Nanobody mutations against a Stage 0 sporulation protein A homolog

The nanobody covered one face of a helix and the neighbouring strand on the Stage 0 sporulation protein A homolog from Eubacteriales, a surface that mixed hydrophobic, polar and charged side chains. All structures were computer models, and effects on binding were predicted from them rather than measured.

Target sequence: MKIAICDDDKNELFRILSVLADYQTQRNIEFSYKPFDNSTELASNLLQEHYDIYLLDVVMPGLNGIELAKEIRSSDKAADIIFLTSSPEFAVESYTVKASNYLVKPV

Starting nanobody: QVQLQESGGGLVQAGGSLRLSCAASGITFSDNQMAWYRQTPGKQRERIAIILDPDDTIYVDSVKGRFTISRDDAKNTMYLQMNSLIPEDTAVYYCNLITISSGEPNLFWGRGTQVTVSS

Residues were numbered sequentially along each chain, not by an antibody scheme. Each trial mutated the best nanobody so far, called the reference, and was compared with it.

Trial 1 introduced D31W/Q33Y/I98W. In CDR1, D31 had formed a salt bridge with target K10, and Q33 had touched target F14 and hydrogen-bonded to S18. In CDR3, I98 had rested against target F14 and L17. Predicted binding was weaker, and the variant could not be placed reliably. Three large aromatics together may have crowded the helix, though no single one could be blamed.

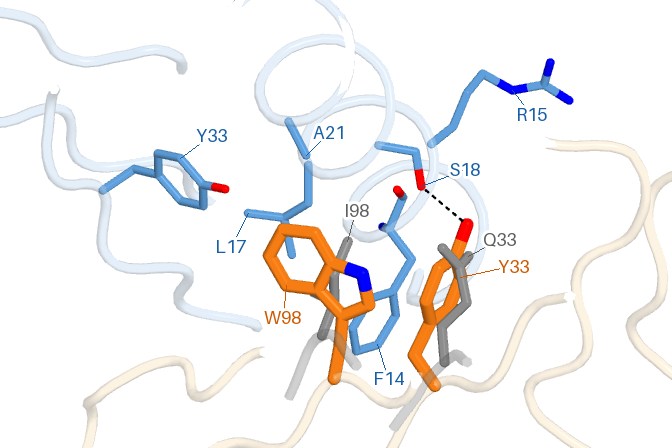
I98W and Q33Y near target F14, L17 and S18, with old side chains gray, new ones orange and target residues blue. Only one of the repeated predictions is pictured each time, with dashes for its possible hydrogen bonds; some don't hold up in repeat predictions, and the text doesn't count them.

Trial 2 made S102D in CDR3, where the serine's backbone had hydrogen-bonded to target K34. The predicted effect was positive, and the variant became the reference. The aspartate held no lasting contact. Elsewhere, binder Q44 and R47 gained hydrogen bonds and L52 reached target N11, while binder Q33, I100 and N106 lost contacts. A negative charge near target K34 may have helped, but the contacts gave no clear explanation.

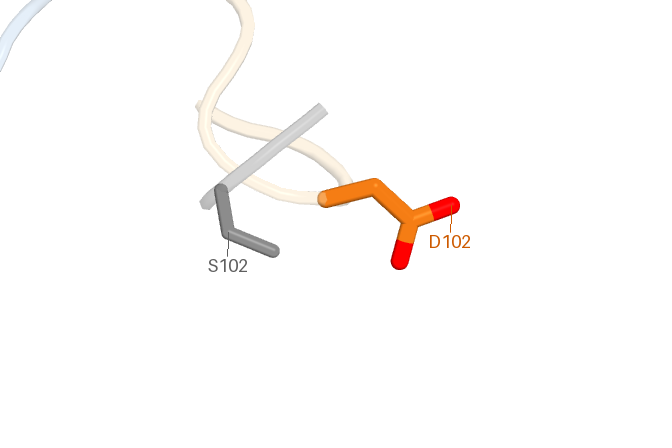
S102D, with no target residue close enough to draw.

Trial 3 tested T99I at a CDR3 position that only grazed target F14. Predicted binding was essentially unchanged, so the reference stayed. Isoleucine also just grazed the ring, apparently putting little of its hydrophobic surface to use.

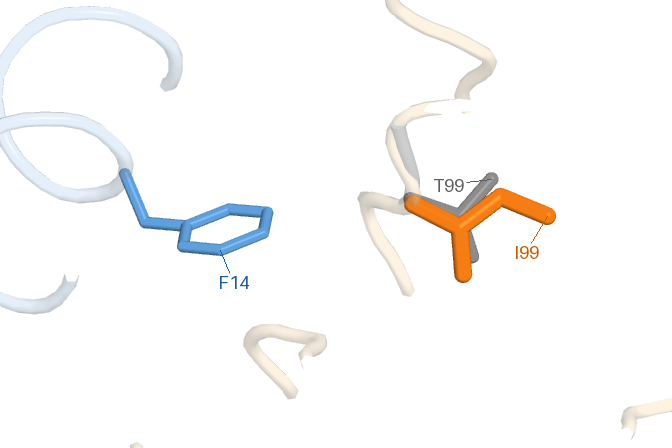
T99I beside target F14.

Trial 4 combined D31I/I98L/P105I. Binder D31 had paired with target K10, I98 had contacted target F14, L17 and S18, and P105 in CDR3 had lain against target Y33 and P35. Predicted binding was much weaker, with no dependable model of the complex. The lost charge, altered branching or loss of proline's rigidity could each have contributed.

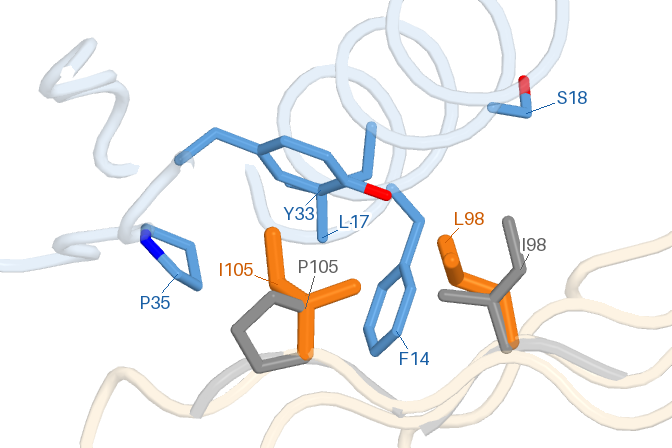
P105I and I98L laid onto the earlier design's pose, near target F14, L17, Y33 and P35.

Trial 5 made G103A in CDR3, where glycine had lightly brushed target K34 and P35. The mutation had a negative predicted effect and left the binding position uncertain. The loop may have needed a backbone shape that alanine adopts less readily than glycine.

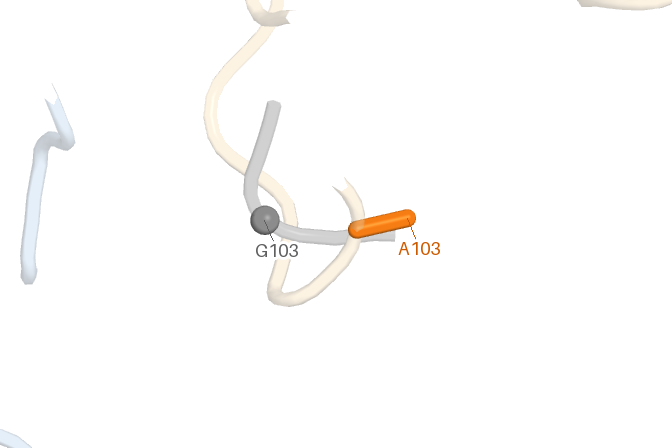
G103A, with no target residue within drawing range.

Trial 6 introduced N32L/L52Q/P105F. N32 in CDR1 had skimmed target F14, L52 in CDR2 had contacted target N11, and P105 had rested on target Y33 and P35. The predicted effect was strongly negative, and no reliable complex emerged. Proline was replaced here as in trial 4, which suggested that it mattered, although neither trial isolated it.

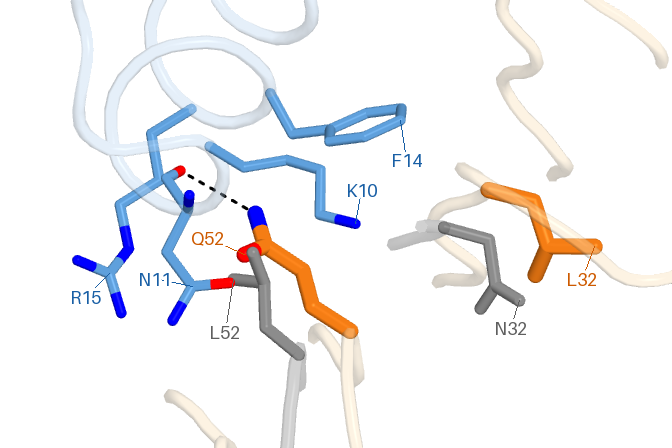
L52Q and N32L near target K10, N11, F14 and R15.

Trial 7 tested G103N, replacing the glycine at the fringe of target K34 and P35. Predicted binding was stronger, and the mutation joined S102D in the reference. Asparagine hydrogen-bonded to the backbone of target P35 and lay against F36. Its amide probably anchored the loop to the strand as alanine's methyl could not. Asparagine also tolerates some backbone shapes typical of glycine.

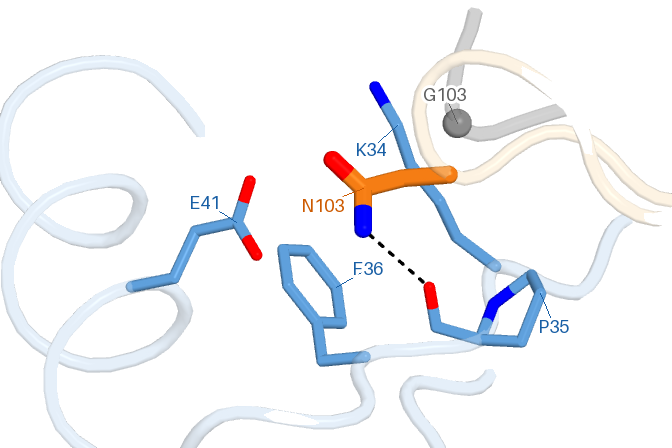
G103N with target K34, P35, F36 and E41.

Trial 8 made T99K, where threonine had only marginal contact with target F14. Predicted binding became far weaker, and the nanobody had no convincing placement. Since isoleucine had been tolerated, lysine's charge or length was the likelier problem, perhaps through an effect on the loop's shape.

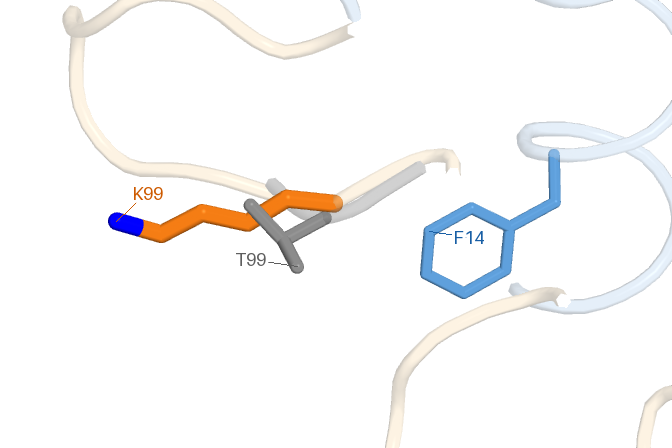
T99K laid onto the earlier design's pose, beside target F14.

Trial 9, I100V, shortened a CDR3 side chain nestled among target L13, F14, L17 and P35. The predicted effect was neutral, and isoleucine was retained. Valine kept target F14 and P35, while binder Q33 regained its hydrogen bond to target S18 and binder L52 reached target K10. These gains may have offset the reduced packing.

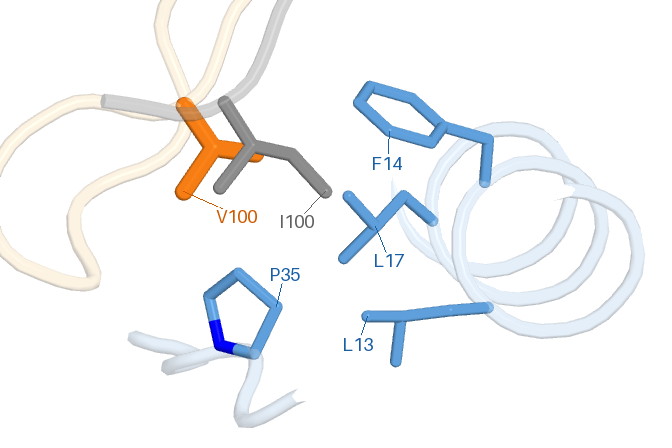
I100V among target L13, F14, L17 and P35.

Trial 10 tested I98F, where isoleucine had met target F14, L17 and S18. Predicted binding stayed about level, leaving the reference in place. Phenylalanine kept those contacts and extended to target A21, and binder Q33 again bonded to target S18. The site seemed to have room for a ring without rewarding it.

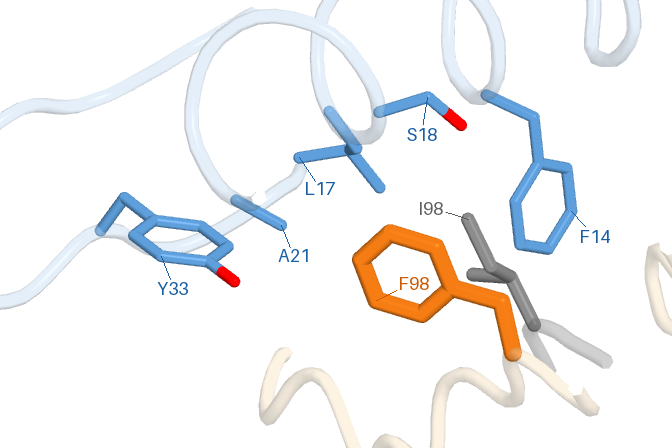
I98F with target F14, L17, S18 and A21.

Trial 11, D31G, removed the side chain that formed a salt bridge with target K10. There was no appreciable change in predicted binding, and the mutation was not kept. Glycine's backbone hydrogen-bonded to the same lysine, suggesting that the salt bridge was replaceable.

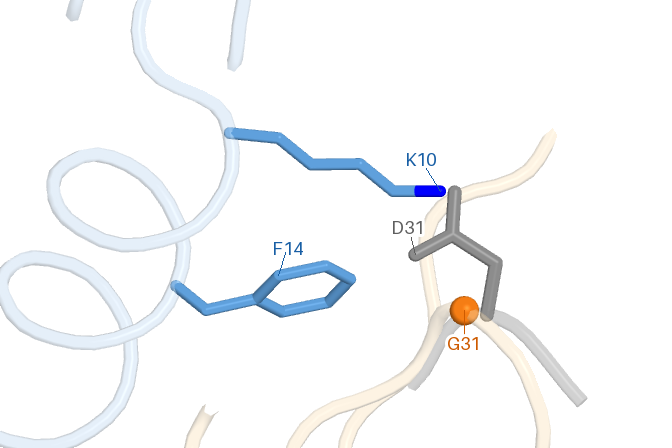
D31G near target K10 and F14.

Trial 12 made N32I, where asparagine had scarcely reached target F14. Predicted binding was similar to that of the reference, which stood. Isoleucine remained just as peripheral, probably explaining why extra hydrophobicity added nothing.

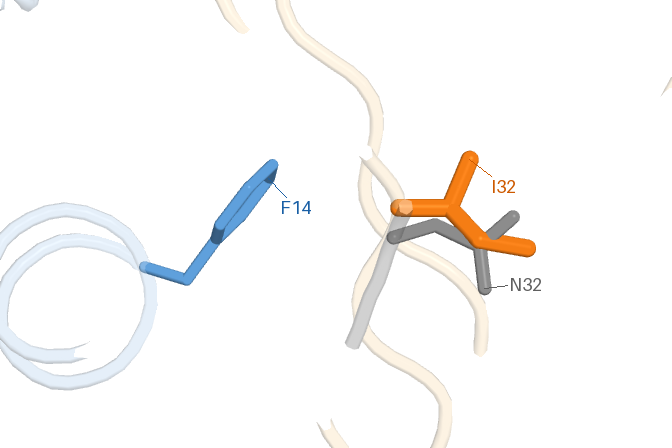
N32I beside target F14.

Trial 13 combined F29V/Q33A/I58E. F29 in CDR1 had made no consistent target contact, Q33 had leaned on target F14, and I58 in CDR2 had grazed target R15. The predicted effect was positive, and all three mutations entered the reference. V29 stayed out of contact, A33 still touched target F14, and E58 lay along target R15 and formed a salt bridge with it. Binder D56 also paired with that arginine and binder R47 settled against target S18, while the bridge from D31 to target K10 was lost. Charge pairing around the arginine was a plausible cause, but the mutations were not tested separately.

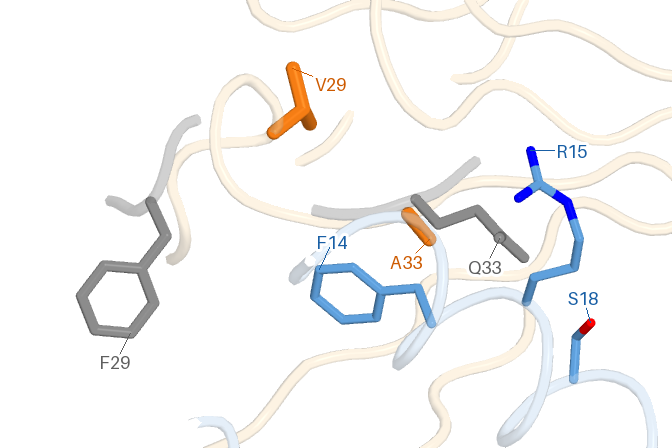
Q33A and F29V, with target F14, R15 and S18.

Trial 14 tested N32D at the asparagine that skimmed target F14. Predicted binding hardly moved, and the reference was retained. Aspartate made the same faint contact, consistent with a position that contributed little.

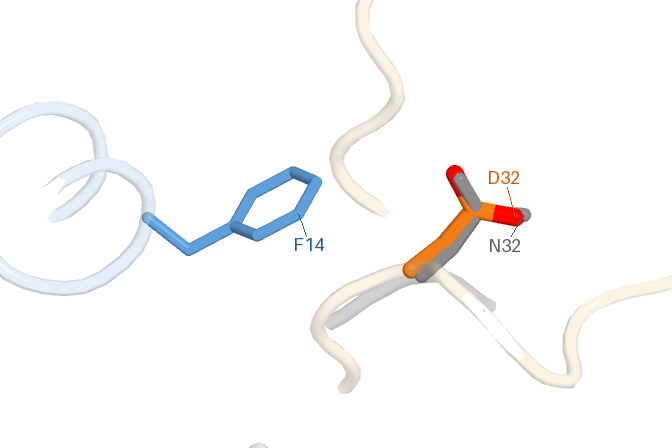
N32D beside target F14.

Trial 15 made E104L in CDR3, where glutamate had formed a salt bridge with target K34. The predicted effect was large and negative. Leucine found no stable partner, binder N103 lost its hold on target P35 and F36, and binder I100 lost target L17, although binder L107 gained target A21. The salt bridge probably helped hold this whole stretch of loop against the strand.

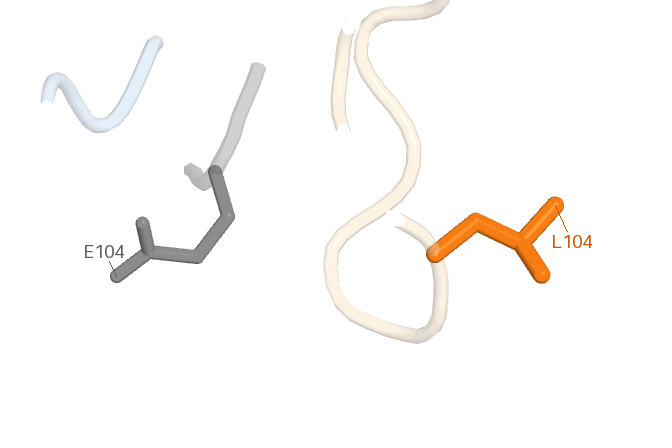
E104L, with the old binder laid onto the new pose and no target residue near enough to draw.

Trial 16 tested P105A, where proline had fitted against target L17, Y33 and P35. Predicted binding was weaker, so proline stayed. Alanine kept target L17 and P35 but lost Y33. In the framework, Y37 lost its hydrogen bond and R47 its salt bridge to target D22, though R47 made other contacts with that residue and binder R45 bonded to target T25. Proline's ring likely supplied both packing and stiffness that helped position the nanobody.

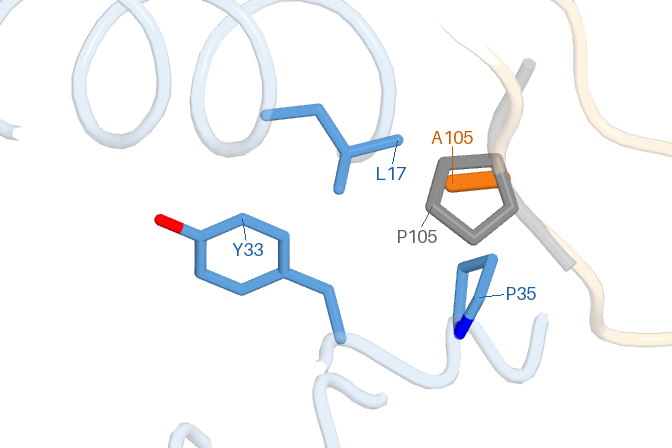
P105A with target L17, Y33 and P35.

The best design was the reference from trial 13, carrying F29V/Q33A/I58E/S102D/G103N. Its predicted binding was much stronger than that of the starting nanobody, and its interface was modelled with confidence.

Final nanobody: QVQLQESGGGLVQAGGSLRLSCAASGITVSDNAMAWYRQTPGKQRERIAIILDPDDTEYVDSVKGRFTISRDDAKNTMYLQMNSLIPEDTAVYYCNLITISDNEPNLFWGRGTQVTVSS

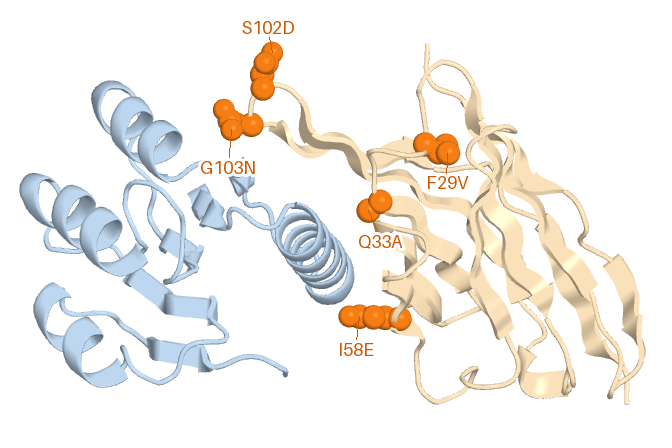
The final complex, with the target pale blue, the binder pale orange and side chains that differ from the start as orange spheres.

Overall, the predictions favored a hydrophobic CDR3 centre, with I98, I100 and P105 covering target L13, F14, L17, Y33 and P35. Phenylalanine at 98 or valine at 100 was tolerated, whereas 105 favored proline. Along the target strand, the preferred binder residues were asparagine at 103, bonding to the target's P35 backbone and E41, and glutamate at 104, paired with target K34. Aspartate at 102 helped without a steady contact.

Along the helix, the favored design set acidic CDR2 residues D53, D56 and E58 against target N11 and R15 and a small A33 against target F14, though E58 and A33 were supported only as part of a combined change. Framework Y37 and R47 held target D22. The predictions were largely indifferent to the single mutations tried at binder positions 31 and 32. They argued against lysine at 99, alanine at 103 or 105, leucine in place of the acid at 104, and adding several bulky aromatics at once.